User: What is the target, and where does the binder sit?

Target: MSTTASTISISEFYNNADLGPANMGQTITNQLKNYFIQNSSLKVVAEEGELMLEGEITGFSLTPIAPVSTGNPEDINSASSTRLTITVKATYINTLDDKMSFKDKNFSFYKDFPNEINVADVEEQYTRQIFERIINDIFNASVANW

Starting binder: SEEELEKEEIRFREALEEAQYYLEQSRRKQAKYAAKGGARGRLLAAMYARRVRKLEGRLERLYRWQARLRERRRRLAQ

Backbone model:
Amino acid sequence: MSTTASTISISEFYNNADLGPANMGQTITNQLKNYFIQNSSLKVVAEEGELMLEGEITGFSLTPIAPVSTGNPEDINSASSTRLTITVKATYINTLDDKMSFKDKNFSFYKDFPNEINVADVEEQYTRQIFERIINDIFNASVANW
Amino acid sequence: SEEELEKEEIRFREALEEAQYYLEQSRRKQAKYAAKGGARGRLLAAMYARRVRKLEGRLERLYRWQARLRERRRRLAQ
Repeated sequence: MSTTASTISISEFYNNADLGPANMGQTITNQLKNYFIQNSSLKVVAEEGELMLEGEITGFSLTPIAPVSTGNPEDINSASSTRLTITVKATYINTLDDKMSFKDKNFSFYKDFPNEINVADVEEQYTRQIFERIINDIFNASVANW
Repeated sequence: SEEELEKEEIRFREALEEAQYYLEQSRRKQAKYAAKGGARGRLLAAMYARRVRKLEGRLERLYRWQARLRERRRRLAQ
């Protein structure tokens, strides 16, 4: 019966991207644990939870957004921007109902910012913001799918 | 530039240390749960075995990154 799981264990998400802030894997792992604590009745345990979550950060990329010459100063954000994209791959095991499990599911989100911003100054902040959306998506795909 | 290469070498070393740490932990847990046995032991051992394979792949990519850094270092030395 999978109607009431009590525990979840979240293994450290390790960093498998070439770029990004140091300890990015530890950062998403801590944010994920806090999210489950704040948004569910599950007890987060160190290992052997009834639900298990693990994963990896697989991408961290900065790509130019093609500039568009509009002549309109109000379009400044669309004319010259950079997109930071983070991709995470997660595996969720529901030992009470394996049909709810998923393996190696990709989660991705991005943030656009003007080229004038020095990425080193905002990299950590933007990473945390992107992780918030990725974590929400993981939560919805895993435990909120009741 | 030399400064950019030095920064990237530092990031590589941090990434390598992190990957080695999680690989060792994952191998230990794989062995622990394989020895424990039972249905749950086999499930957890399989989970950590898959994690070990992913981390071994990451090390392979890190070694390719190391080769690129060594090549850039050689080019800057001339």

Expert: The target is an LptE family protein from Cytophagales. The 78-residue minibinder lays two helices across a site made of strand residues, including Met52, Glu54 and Ile93, and loops, including Glu12 to Asp18 and Glu47 to Gly49. All structures and outcomes here are unverified predictions from a structural model, not measurements.

User: Binder Gln25, in helix 1, has no steady contact with the target. Is Q25L predicted to be affinity-enhancing, affinity-reducing or affinity-neutral?

Expert: Affinity-neutral in the model. Leucine makes no lasting contact either, which probably explains the indifference. The starting design remains the parent, the best so far, on which each mutant is built.

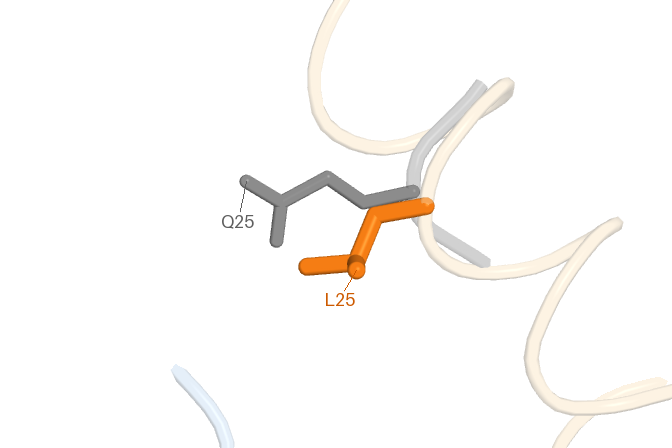
Q25L, with the old side chain gray and the new one orange; target residues, blue in these close-ups, are too distant to appear. Here and below, any dashes link polar atoms that lie close in one sampled model; only those that persist from model to model count as bonds in the text.

User: Binder Tyr33 hydrogen-bonds to target Glu47 and Glu48, while Met47, in helix 2, rests against target Glu54 and Ile93. Does Y33L with M47R tighten or loosen the modelled complex?

Expert: It loosens it greatly, and the model cannot place the binder reliably. Leucine lacks the hydroxyl for those bonds, and arginine brings charge to a partly nonpolar patch. Either could be responsible.

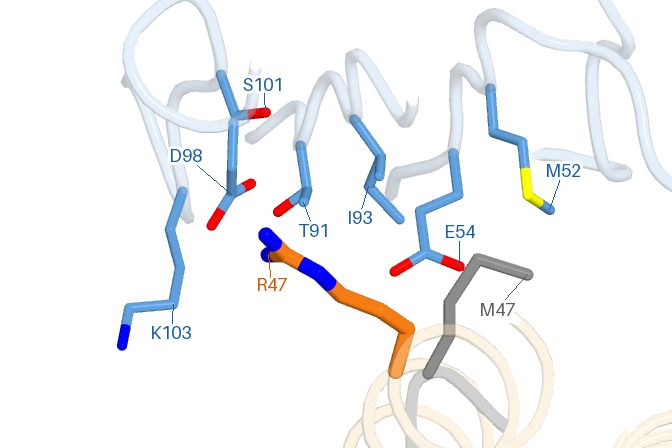
M47R among target residues including Met52, Glu54, Ile93 and Lys103.

User: Binder Tyr22 hydrogen-bonds to target Glu12 and leans on Tyr14. Binder Arg51 reaches the target's Glu12 backbone, Tyr14 and, through a salt bridge, Glu54. With Y22N and R51N, is predicted binding up, down or flat?

Expert: Down, sharply. Both asparagines still touch Tyr14, but the links to Glu12 and Glu54 disappear, as does binder Lys29's salt bridge to target Glu47. Binder Ser26 gains a hydrogen bond to Tyr14, evidently too little to compensate. Short, neutral side chains probably cannot serve this acidic patch.

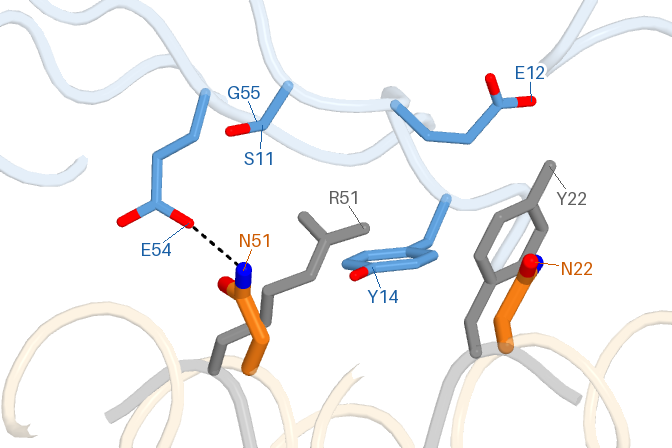
R51N and Y22N near target Glu12, Tyr14 and Glu54.

User: Binder Arg61, in helix 2, hydrogen-bonds to target Asn16. Is the R61F mutant expected to bind less well than the parent?

Expert: Yes, far less well in the model. The ring lies against target Asp18 but cannot donate a hydrogen bond, and binder Arg58 also loses its bond to the target's Asn15 backbone. This loop appears to favor polar partners.

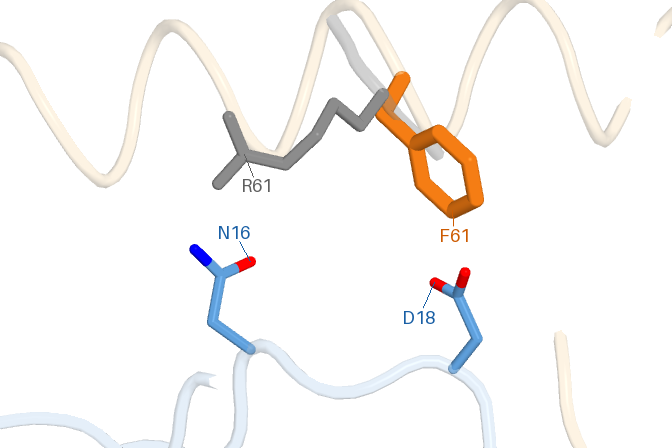
R61F beside target Asn16 and Asp18.

User: Binder Leu55 sits against target Tyr14. How would you categorise L55F together with R61H, which again replaces the partner of target Asn16?

Expert: Strongly affinity-reducing, by prediction, with no dependable placement of the binder. Phenylalanine may crowd Tyr14, and histidine may fall short of Asn16, but their effects cannot be separated.

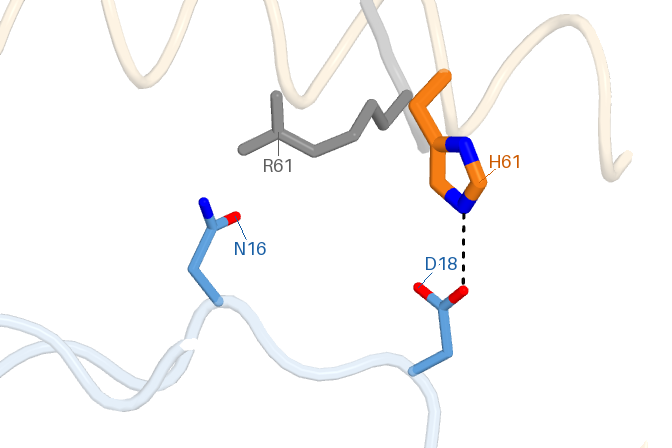
R61H beside target Asn16 and Asp18.

User: Binder Arg11, in helix 1, hydrogen-bonds to the backbone of target Asp18. Does R11M tighten or loosen the modelled complex when paired with M47F, at the position facing target Glu54 and Ile93?

Expert: It loosens it. Met11 only grazes target Gly20. Phe47 keeps methionine's contacts and adds target Met52, yet binder Tyr22 slips off target Tyr14 and binder Arg40 loses its bond to target Gly49. The extra packing, and a new salt bridge from binder Lys54 to target Glu54, apparently do not repay the losses.

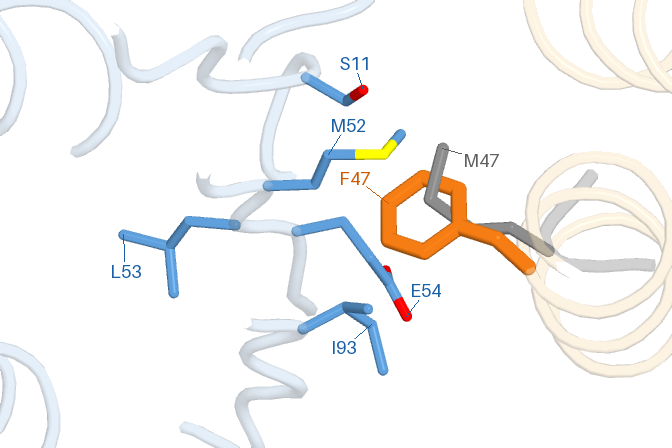
M47F near target Met52, Glu54 and Ile93.

User: R51Q changes the binder arginine that meets target Glu12, Tyr14 and Glu54, and R68Y changes one with no regular partner. Is predicted binding up, down or flat?

Expert: Down, by a wide margin. Gln51 retains only Tyr14, and Tyr68 finds no partner. Losing arginine's charge and reach at 51 is the likelier cause, as the asparagine lost the same bonds, though neither was tested alone.

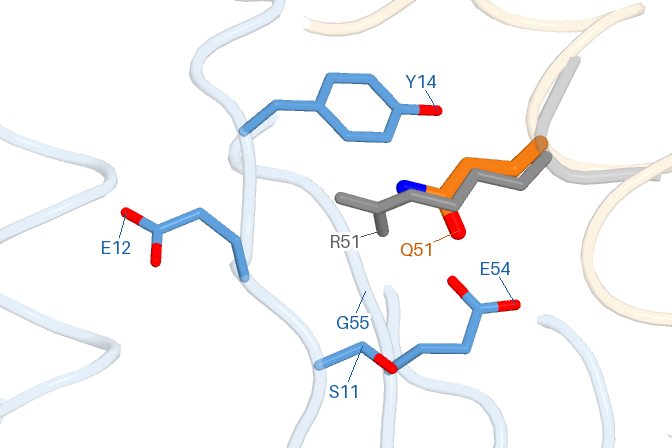
R51Q near target Glu12, Tyr14 and Glu54.

User: Binder Arg58 hydrogen-bonds to the backbone of target Asn15 and lies along Asn16. Should R58W bind less well than the parent?

Expert: Yes, predicted binding is much weaker, and no trustworthy arrangement emerges. A rigid, bulky indole probably cannot follow this loop as a flexible arginine does.

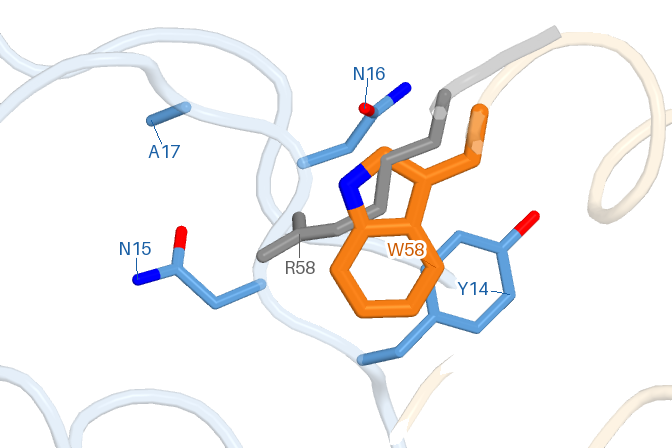
R58W beside the target loop from Tyr14 to Ala17.

User: Binder Lys36 forms a salt bridge with target Glu48. Binder Arg50 forms one with target Glu54, hydrogen-bonds to Thr91 and touches Lys103. Which category fits K36T with R50Q?

Expert: Affinity-reducing in the model. Thr36 loses touch with the target, while Gln50 hydrogen-bonds to target Lys103 and Asp104. Those neutral bonds seem a poor exchange for the salt bridges.

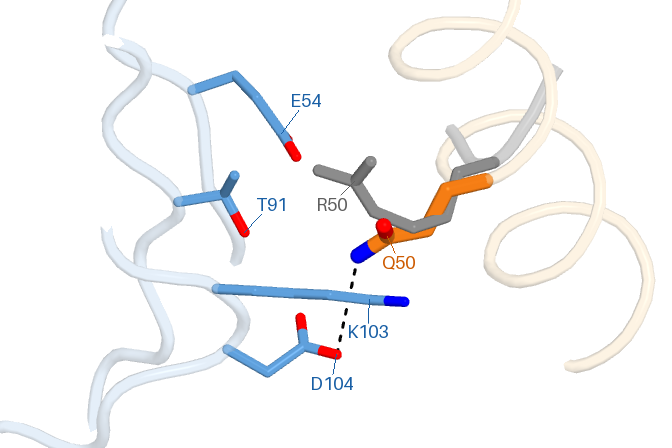
R50Q among target Glu54, Thr91, Lys103 and Asp104.

User: Does Y33H alone, replacing the binder tyrosine bonded to target Glu47 and Glu48, tighten or loosen the computed complex?

Expert: It loosens it. Histidine still rests on Glu48 but bonds to neither glutamate, and binder Lys29 loses its salt bridge to Glu47. Tyrosine's longer reach and hydroxyl seem to matter more than simply having a ring.

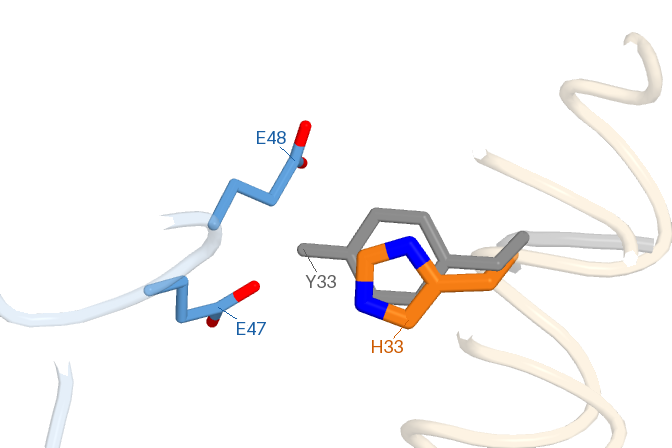
Y33H beside target Glu47 and Glu48.

User: Binder Glu18 just brushes target Asn15, and binder Tyr22 hydrogen-bonds to target Glu12 and touches Tyr14. With E18D and Y22H, is predicted binding up, down or flat?

Expert: Up, so this mutant becomes the parent. The new aspartate skims target Asn15 and Ala22, and His22 stays against Glu12 and Tyr14 without the hydrogen bond. Binder Arg51 now lies closer along target Glu54, and binder Lys54 meets Tyr14, while the binder's Tyr33 and Arg40 lose bonds to target Glu48. A smaller ring may let helix 2 settle differently, but neither mutation can be credited alone.

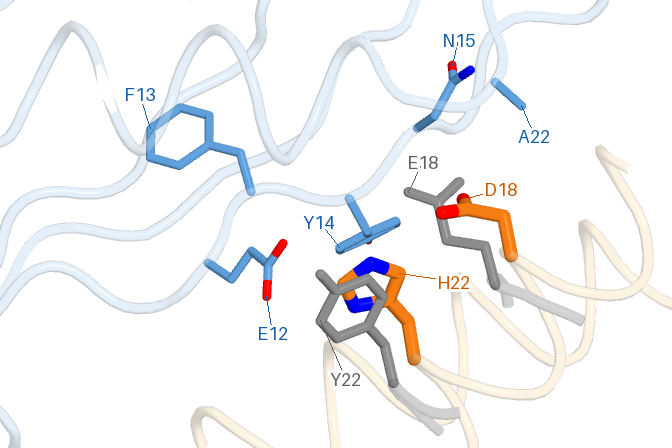
Y22H and E18D near target Glu12, Tyr14, Asn15 and Ala22.

User: In this parent, binder Lys54 touches target Tyr14 and forms salt bridges with Glu56 and Asp104. Is K54H expected to bind less well?

Expert: Yes, much less well in the prediction. Histidine makes only glancing contact with those residues. Being shorter and mostly uncharged, it presumably cannot span the acidic pair, and binder Tyr33's restored bond to target Glu48 does not make up for that.

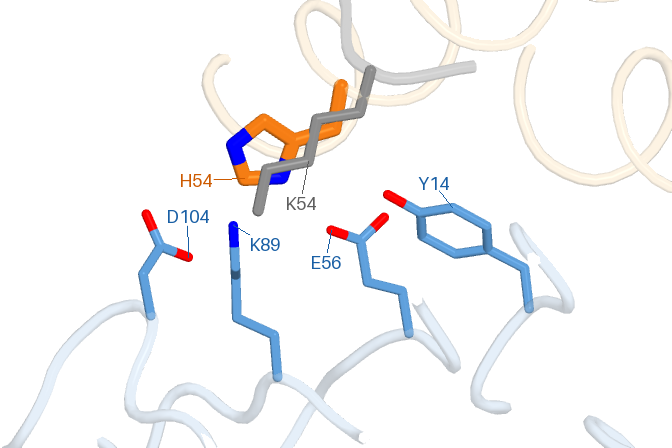
K54H among target Tyr14, Glu56, Lys89 and Asp104.

User: Binder Leu43 touches target Ile93, and binder Arg51 still engages target Glu12, Tyr14 and Glu54. How would you categorise L43F with R51F?

Expert: Predicted to be severely affinity-reducing, with the binder's position left uncertain. Phenylalanine at 51 can supply neither the hydrogen bond nor the salt bridge, a plausible cause, though extra bulk at 43 could contribute.

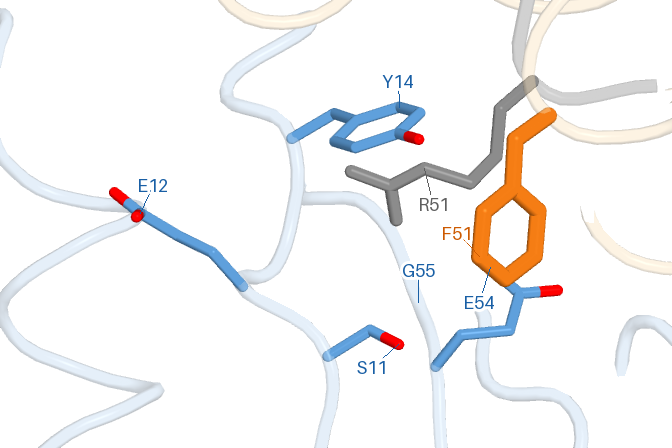
R51F near target Glu12, Tyr14 and Glu54.

User: Binder Ser26, in helix 1, has no consistent target contact. Does S26N tighten or loosen the modelled complex?

Expert: It tightens it, and this mutant is the new parent. Asn26 has no steady partner either, but binder Tyr33 regains its hydrogen bond to target Glu48, and binder Arg51 adds one to the backbone of target Gly55. The effect looks indirect, and the contacts do not show how it arises.

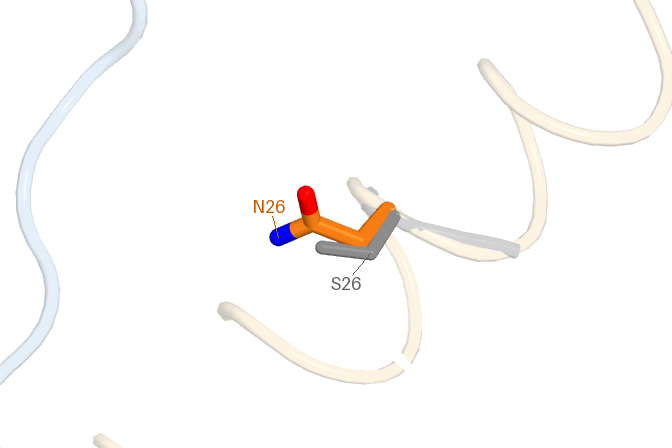
S26N, with no target residue near enough to draw.

User: K36R alters the binder's salt-bridge partner for target Glu48, and R51F replaces the arginine reaching target Glu12, Tyr14, Glu54 and now Gly55. Together, is predicted binding up, down or flat?

Expert: Down, steeply, with no credible docking. K36R preserves the positive charge, so suspicion falls on R51F. Every mutant lacking Arg51 fares badly, although each carries a second mutation.

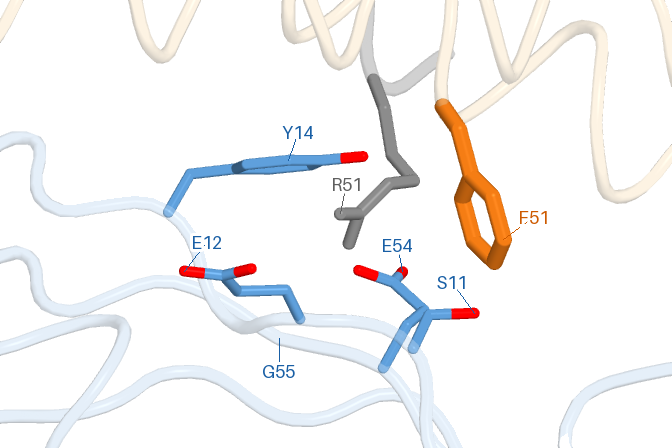
R51F near target Glu12, Tyr14, Glu54 and Gly55.

User: Binder Lys7, early in helix 1, makes no lasting target contact. Is K7R predicted to bind less well than the parent?

Expert: No, about as well in the model. Arginine keeps the charge and likewise finds no partner, so little change is unsurprising. The parent stays.

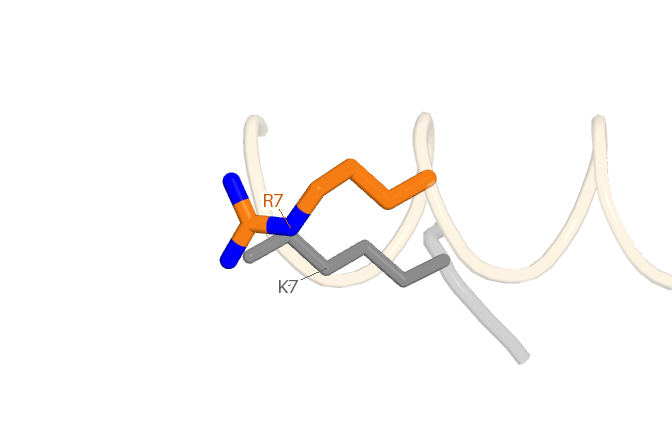
K7R, with no target residue in drawing range.

User: Binder Tyr33 hydrogen-bonds to target Glu47 and Glu48, and binder Lys36 pairs with Glu48. Which category fits Y33L with K36D?

Expert: Strongly affinity-reducing, as computed. Neither new residue holds the target, and the binder shifts. Its Arg40 and Leu43 now meet target Thr95, while its Lys32 loses target Glu47 and its His22 loses target Glu12. Removing hydrogen-bond donors and setting a negative charge near glutamates probably releases this end of the interface.

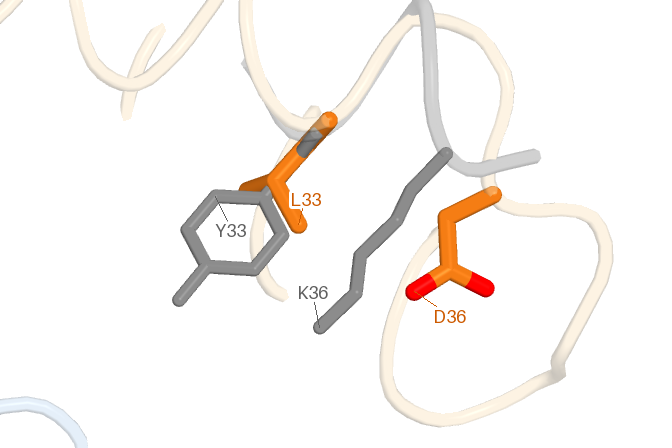
Y33L and K36D, with the old binder overlaid on the new pose and no target residue close enough to draw.

User: Which design is best overall?

Expert: The one carrying E18D, Y22H and S26N. It is predicted to bind far better than the start, and its interface is modelled with confidence.

Final binder: SEEELEKEEIRFREALEDAQYHLEQNRRKQAKYAAKGGARGRLLAAMYARRVRKLEGRLERLYRWQARLRERRRRLAQ

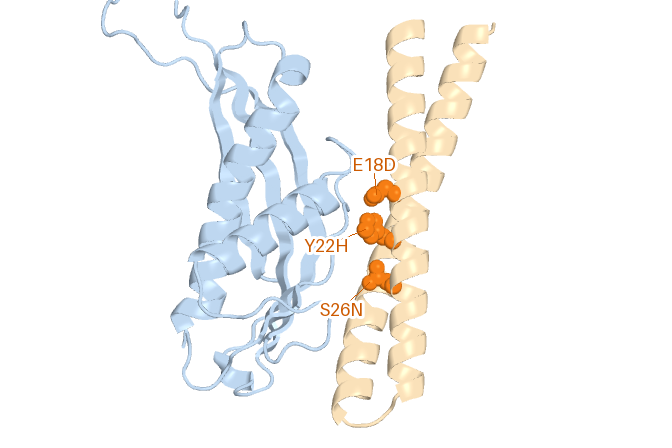
The whole final complex, with the target pale blue, the binder pale orange and the side chains changed from the start as orange spheres.

User: What does this target want from a binder?

Expert: The predictions favor long, positive side chains facing its acidic surface. In helix 2, binder Arg51 ties together target Glu54, Tyr14 and the backbones of Glu12 and Gly55. Binder Arg50 pairs with target Glu54 and Asp104, and Lys54 with target Glu56 and Asp104. Binder Arg58 and Arg61 hydrogen-bond to the target loop around Asn16 and, in the final design, form salt bridges with its Asp18.

In helix 1, binder Lys29, Lys32 and Lys36 meet target Glu47 and Glu48, where Tyr33 supplies a well-placed hydroxyl. Nonpolar contact comes from the binder's Leu43 and Leu44 against target Met52, Met47 along target Glu54, and Leu55 on target Tyr14. Enlarging 43, 47 or 55 brings no predicted gain, though each was tried only alongside another mutation.

The predictions argue against aromatic rings at binder positions 51, 54, 58 and 61, shorter neutral replacements for the salt-bridging residues, and acid facing target Glu48. They favor keeping that charged core and making modest changes along helix 1, with aspartate at 18 and histidine at 22 as a pair, and asparagine at 26.